# Varying a minibinder against LYR motif-containing protein 9

Our starting design was a helical minibinder of 74 residues, modelled lying across the helices of LYR motif-containing protein 9 from Oomycota. Every structure here was predicted, and every change in binding was calculated rather than measured.

The target: MESLRRESIALYRKIFRETRRLKPHERDYYRLFARGGFIGHSDEIDPARIKEIHERVLQDMEWILKKYTGKGLSSQ

The starting binder: MSKQEKPAKVMAKEHQLRNMLWDAAKKKTLEELKELVKEAIKELKELKKELGLKPMTPEEEKDWFSLAKKLAAR

A model of the two together, with the target as the first chain:
């Protein structure tokens, strides 16, 4: 149904939305990290590796949001 | 300018340590990951002390061990 490429785009958009909850300096810094990680894996073709990268990004974002805002990822 | 860099430096270190644990979990047992968590907590405590930032809470330490459990269960 949804391709891994569409999932990657959706994940990037989710990062942008959720990081709005961070303070400005935290937001800028984390977005820089997230974008670098996304670009650095943009040529990955192995579906298992792409899924692993997505899982790592989601777990990392959950941690950051919970720690710095008090709430993890929104239910969506 | 450098005042705002202190929290960002901690955030960068936390990111580095989470990546290290994620990679380690591919090959290491839960017990080995717990040892890495102890070292990660020590590094964070030292960094926060050097920067004059608020010390780690017990809840933060617990969260790091919970991360190790989650990673080992994958």
């Amino acid at each position: 149904m949804e391709s891994l490429r569409r999932e990657s785009i959706a994940l990037y958009r989710k990062i942008f939305r959720e990081t709005r909850r961070l303070k400005p300096h935290e937001r800028d810094y984390y977005r820089l990290f997230a974008r670098g990680g996304f670009i650095g894996h943009s040529d990955e073709i192995d579906p298992a590796r792409i899924k692993e990268i997505h899982e790592r990004v989601l777990q990392d974002m959950e941690w950051i949001l919970k720690k710095y805002t008090g709430k993890g990822l929104s239910s969506q | 300018m450098s005042k705002q860099e202190k929290p960002a430096k901690v955030m960068a270190k936390e990111h580095q340590l989470r990546n290290m644990l994620w990679d380690a979990a591919k090959k290491k047992t839960l017990e080995e990951l717990k040892e890495l968590v102890k070292e990660a907590i020590k590094e964070l405590k030292e960094l926060k002390k050097e920067l004059g930032l608020k010390p780690m809470t017990p809840e933060e330490e617990k969260d790091w061990f919970s991360l190790a459990k989650k990673l080992a269960a994958r």

The binder's first helix supplied most of the interface. Its Met11 nestled among target Glu26, Tyr30, Ile64 and Tyr68, while its Glu14, Arg18 and Asp23 formed salt bridges with target Lys67, Asp60 and Arg56, respectively. The third helix leaned against target Trp63.

## Glu14Asp + Glu60Leu

With Glu14Asp + Glu60Leu, predicted affinity was far lower than at the start. Both binder glutamates had paired with target Lys67, and Glu14 had also hydrogen-bonded to target Tyr68. The variant could not be placed reliably, perhaps because shortening one acid and removing the other left that lysine poorly partnered.

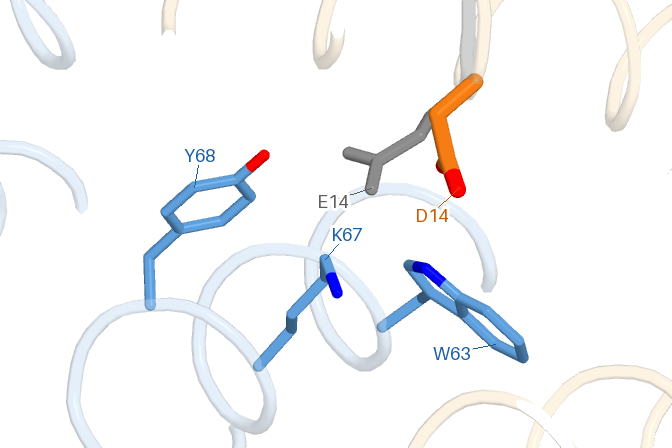
Glu14Asp is overlaid on the earlier pose near target Trp63, Lys67 and Tyr68, with the old side chain gray, the new one orange and target residues blue. Dashes in these pictures mark polar contacts in a single prediction; only those that persist from model to model count as bonds in the text.

## Leu67Val

Leu67Val left predicted affinity about the same. On the binder's third helix, the smaller valine still touched target Trp63, suggesting that leucine's extra reach was dispensable. The start remained the running best.

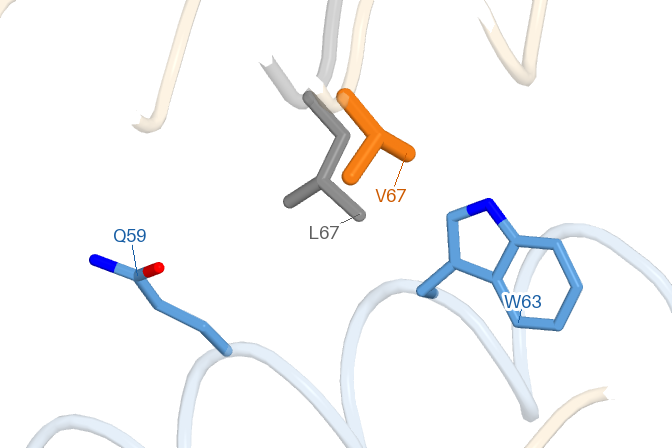
Leu67Val is shown with target Gln59 and Trp63.

## Asp63Glu

Asp63Glu was neither favored nor disfavored by the calculation, and was not kept. The binder's aspartate had rested against target Trp63, which the longer glutamate only grazed. Binder Glu14 and Arg18 also lost some packing, apparently at little cost.

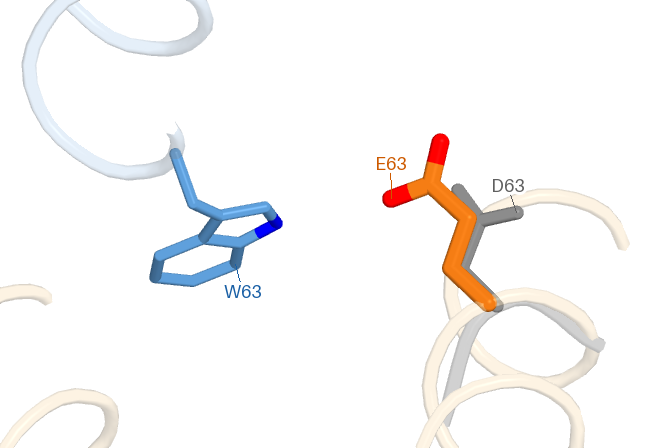
Asp63Glu appears beside target Trp63, with the old binder overlaid on the new pose.

## Met11Ile + Lys70Tyr

Met11Ile + Lys70Tyr gave a poorer predicted binder, with no dependable placement. Branched isoleucine may fit between the target's tyrosines less easily than flexible methionine. Binder Lys70 had made no steady contact, although its replacement could also have contributed.

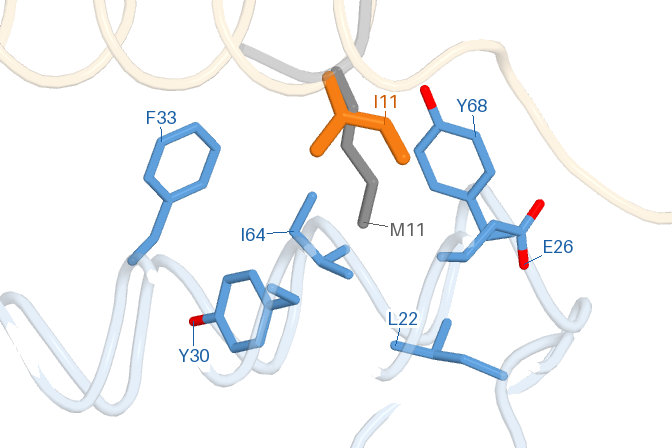
Met11Ile is overlaid on the earlier pose among target Glu26, Tyr30, Ile64 and Tyr68.

## Lys26Ile + Glu60Arg

The calculation strongly disfavored Lys26Ile + Glu60Arg. Binder Lys26 had formed a salt bridge with target Glu52, which isoleucine cannot do, and arginine at binder position 60 would face the like charge of target Lys67. Either could have hurt, but the new geometry was uncertain.

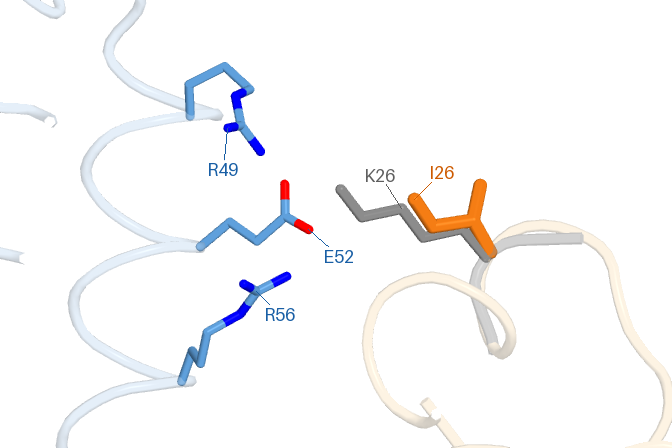
Lys26Ile is overlaid on the earlier pose near target Arg49, Glu52 and Arg56.

## Trp22Gln + Asp63Gln

By the model, Trp22Gln + Asp63Gln was much less likely to bind. Binder Trp22 had spread across target Glu52, Glu55, Arg56 and Gln59, hydrogen-bonding to the first. No trustworthy complex emerged. Losing that broad ring was a plausible cause, though inseparable from the change beside target Trp63.

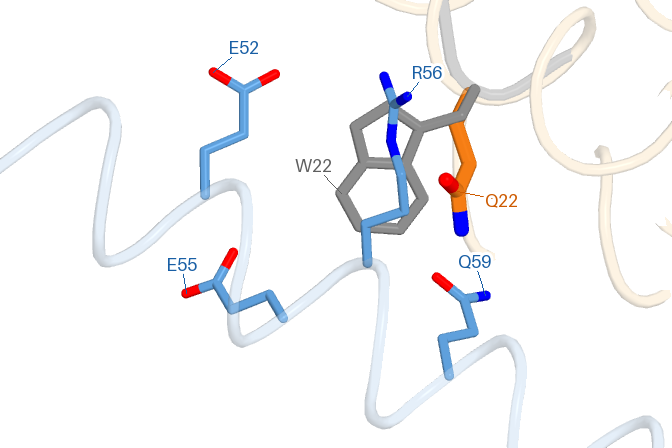
Trp22Gln is overlaid on the earlier pose against target Glu52, Glu55, Arg56 and Gln59.

## Lys26Arg + Glu60Lys

Predicted affinity was lower for Lys26Arg + Glu60Lys, and its position on the target was unclear. Binder position 26 stayed positive near target Arg49 and Arg56, while position 60 reversed its charge, probably turning attraction to target Lys67 into repulsion.

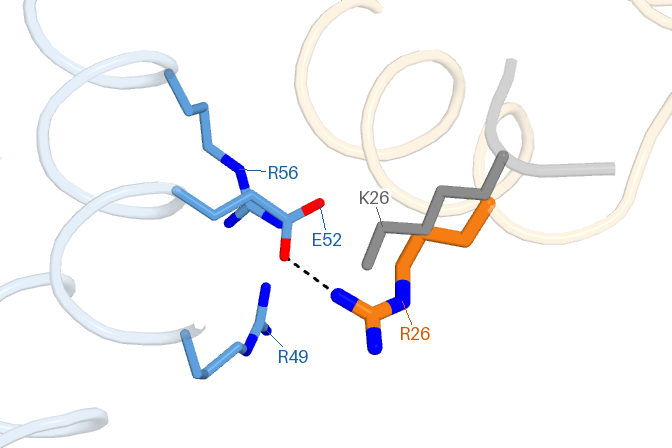
Lys26Arg is shown with target Arg49, Glu52 and Arg56.

## Ala8Tyr + Glu14Leu

Ala8Tyr + Glu14Leu made a far poorer predicted binder, without a settled pose. Binder Ala8 had sat against target Tyr29, where a large ring might be crowded. Leucine, meanwhile, could not reproduce the polar bonds from binder Glu14 to target Lys67 and Tyr68.

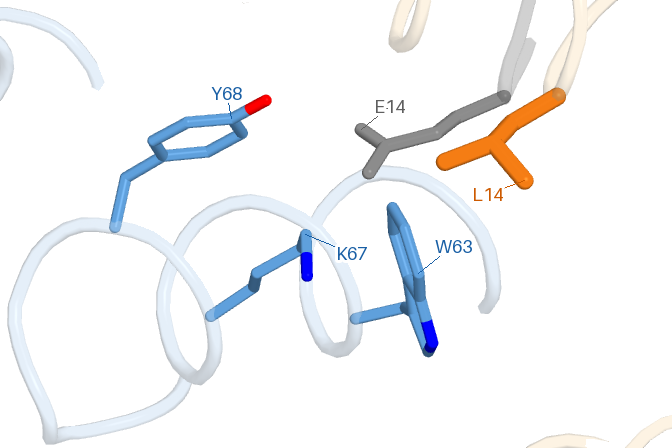
Glu14Leu is shown with target Trp63, Lys67 and Tyr68.

## Met20Glu + Glu60Asp

Met20Glu + Glu60Asp was about as likely to bind as the running best, by the model, and was set aside. Binder position 20 had no steady contact before or after. Aspartate at 60 preserved the salt bridge to target Lys67, suggesting that charge mattered more there than length.

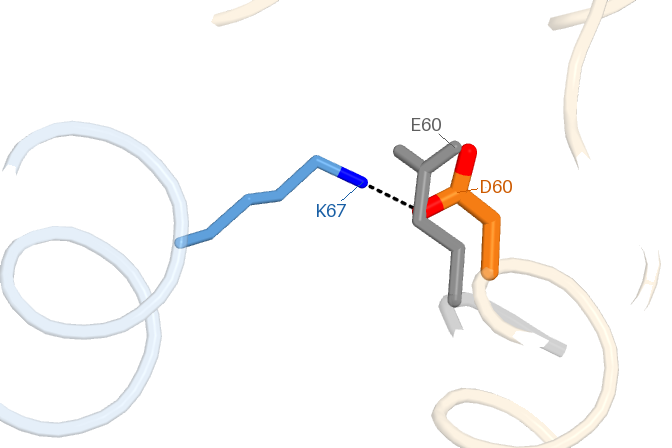
Glu60Asp appears beside target Lys67.

## Gln4Lys + Leu67Gln

Predicted affinity was essentially unchanged by Gln4Lys + Leu67Gln, so neither was kept. Binder Lys4 touched target His25 without glutamine's hydrogen bond, and binder Gln67 still met target Trp63. Binder Asp63 gained a hydrogen bond to that tryptophan while Glu14 and Arg18 lost some packing, changes that may have balanced out.

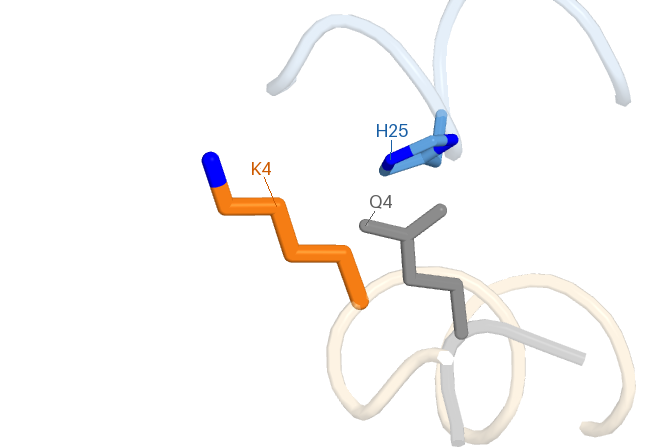
Gln4Lys appears beside target His25.

## Gln4Ile + Glu60Lys

Gln4Ile + Glu60Lys was disfavored by the calculation, which found no convincing arrangement. Isoleucine's side chain could not hydrogen-bond to target His25, and a positive residue again replaced a partner of target Lys67, consistent with a preference for acid at binder position 60.

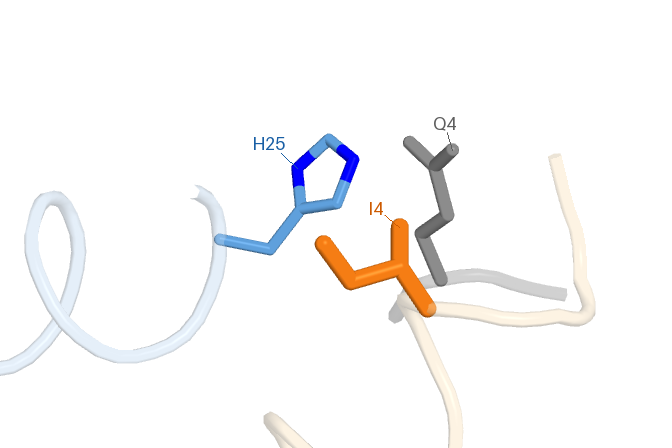
Gln4Ile is overlaid on the earlier pose beside target His25.

## Met11Trp + Trp22Glu

Met11Trp + Trp22Glu had much lower predicted affinity, and its docking was unresolved. Tryptophan may have overfilled the space around binder Met11, while glutamate at 22 would trade a broad ring for a negative charge near target Glu52 and Glu55.

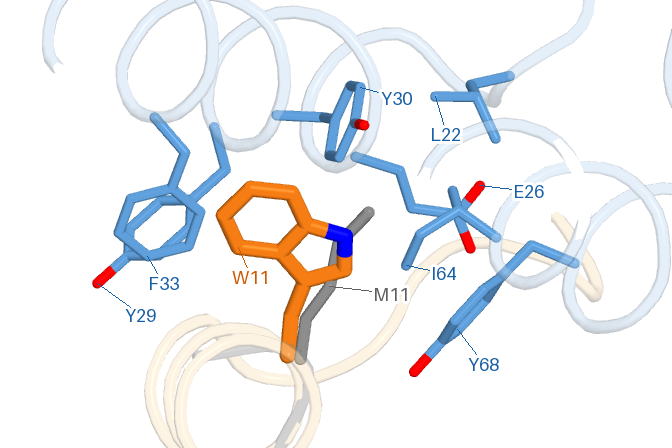
Met11Trp is overlaid on the earlier pose among target Glu26, Tyr30, Ile64 and Tyr68.

## His15Leu + Asp63Val

His15Leu + Asp63Val made a far better predicted binder and became the running best. Binder His15 had touched only target Phe33, whereas leucine also reached target Tyr30 and Ile64. Valine maintained the contact with target Trp63, and some packing shifted elsewhere. A nonpolar side chain plausibly suited each site, but neither substitution was tested alone.

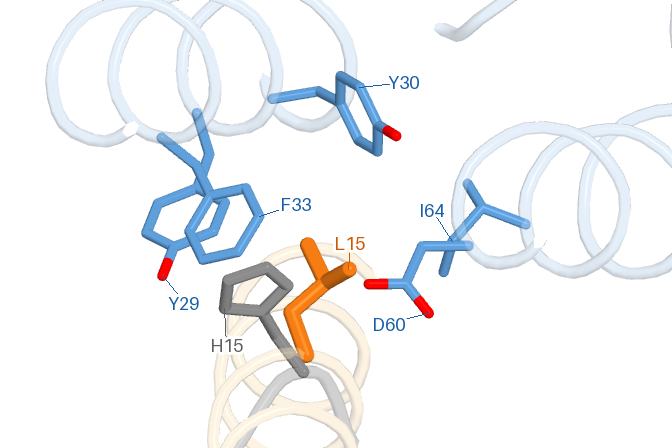
His15Leu is shown among target Tyr30, Phe33 and Ile64.

## Glu5Gln + Met11Glu

Added to that new running best, Glu5Gln + Met11Glu was heavily disfavored by the calculation. Binder Glu5 had touched target His25. With no reliable structure, the likelier explanation lay at binder position 11, where an acid would enter largely hydrophobic surroundings beside target Glu26.

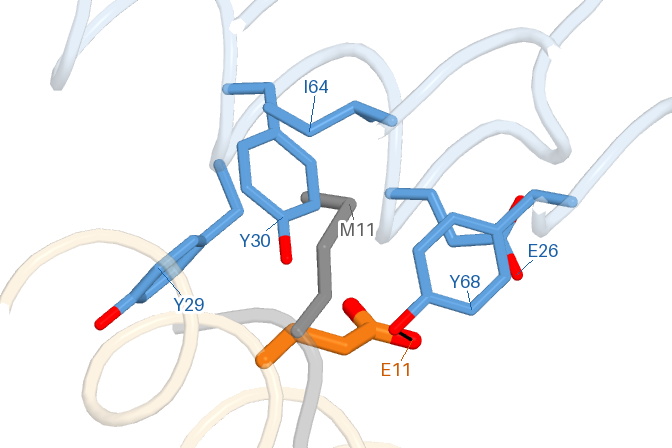
Met11Glu is shown among target Glu26, Tyr30, Ile64 and Tyr68.

## Leu15Phe

Leu15Phe alone sharply lowered predicted affinity. The binder's new ring retained leucine's contacts with target Tyr30, Phe33 and Ile64 and even added Asp60, so the contacts did not explain the loss. Phenylalanine may have been too bulky or rigid, and leucine stayed.

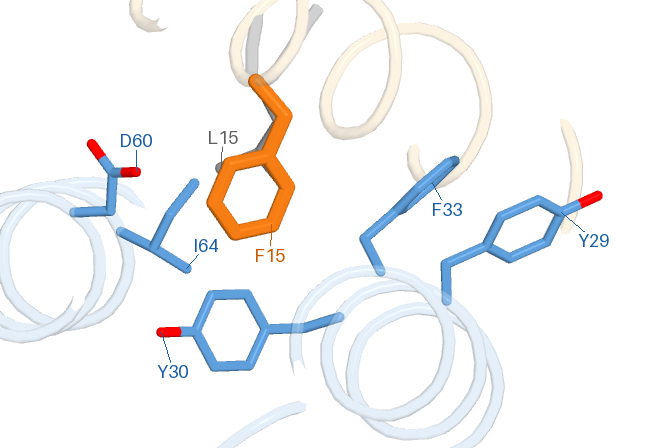
Leu15Phe is shown among target Tyr30, Phe33, Asp60 and Ile64.

## Gln4Asp

Gln4Asp was more likely to bind, by the model, and was carried forward. In this background, both glutamine and aspartate simply lay against target His25, while binder Leu15 gained contact with target Asp60. The acid may have complemented that histidine and nearby target Lys23, although no salt bridge appeared.

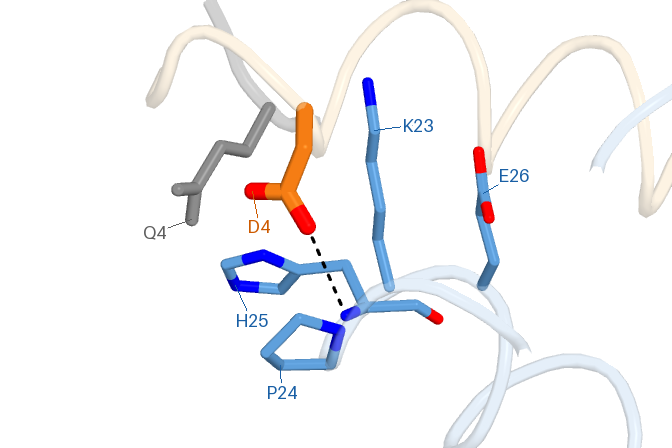
Gln4Asp is shown with target Lys23, Pro24, His25 and Glu26.

## Lys26His + Lys62Glu

Predicted affinity was higher with Lys26His + Lys62Glu, which became the running best. Histidine exchanged lysine's salt bridge to target Glu52 for a hydrogen bond and, being mostly neutral, probably eased repulsion from target Arg49 and Arg56. Target Asp60 gained a hydrogen bond from binder Trp22 and lost contact with binder Leu15. Binder position 62 made no steady contact either way, but its charge reversal may have contributed.

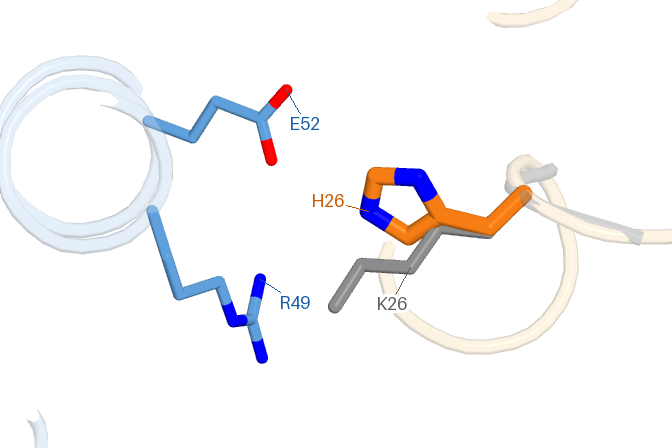
Lys26His is shown with target Arg49 and Glu52.

## Arg18Phe

Arg18Phe produced a much poorer predicted binder and was not kept. Binder Arg18 had lain along target Trp63 and formed a salt bridge with target Asp60. The variant's placement was doubtful, plausibly because phenylalanine offered that acid no partner.

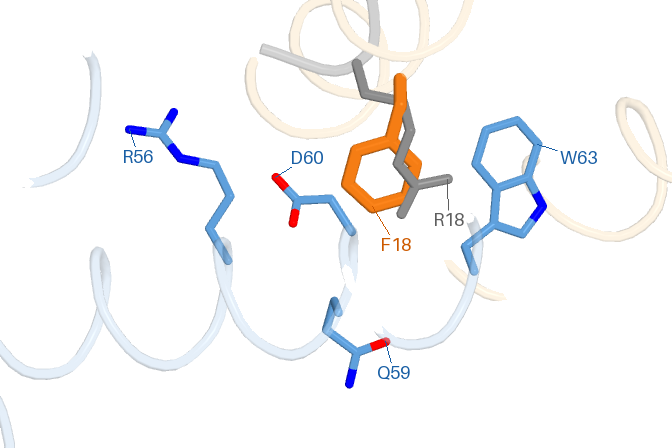
Arg18Phe is shown with target Arg56, Gln59, Asp60 and Trp63.

## The overall best design and what the target wants

The overall best carried Gln4Asp + His15Leu + Lys26His + Lys62Glu + Asp63Val. Its predicted affinity was far higher than the start's, and its interface was confidently modelled.

Its sequence: MSKDEKPAKVMAKELQLRNMLWDAAHKKTLEELKELVKEAIKELKELKKELGLKPMTPEEEEVWFSLAKKLAAR

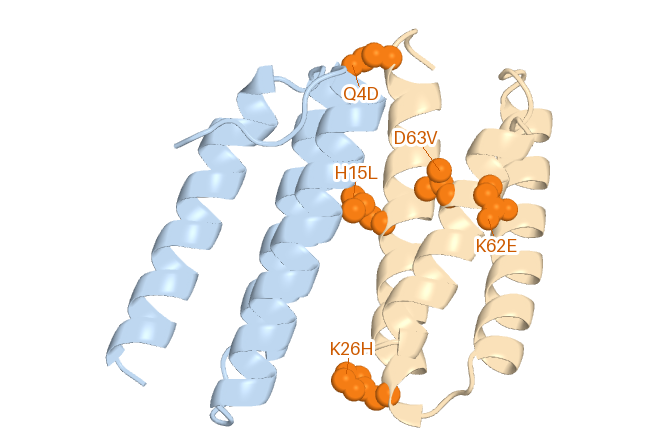
The final complex is shown with the target pale blue, the binder pale orange and side chains that differ from the start as orange spheres.

The predictions favored a hydrophobic center of moderate bulk, with binder Met11 and Leu15 covering the patch formed by target Tyr30, Phe33, Ile64 and Tyr68. Around it, they favored matched charges: acids at binder positions 14 and 60 for target Lys67, and arginine at 18 for target Asp60.

At one end, the best design had binder Asp4 hydrogen-bonded to target His25, with a small alanine at binder position 8. At the other, it had the broad ring of binder Trp22 and a mostly neutral hydrogen-bonding residue at 26. Valine at binder position 63 met target Trp63, while binder position 67 tolerated both valine and glutamine.

The clearest things to avoid, by the model, were phenylalanines at binder positions 15 and 18. Paired substitutions also argued, less directly, against branching, bulk or charge at 11, replacing Glu14 or Trp22, and giving up the acid at 60.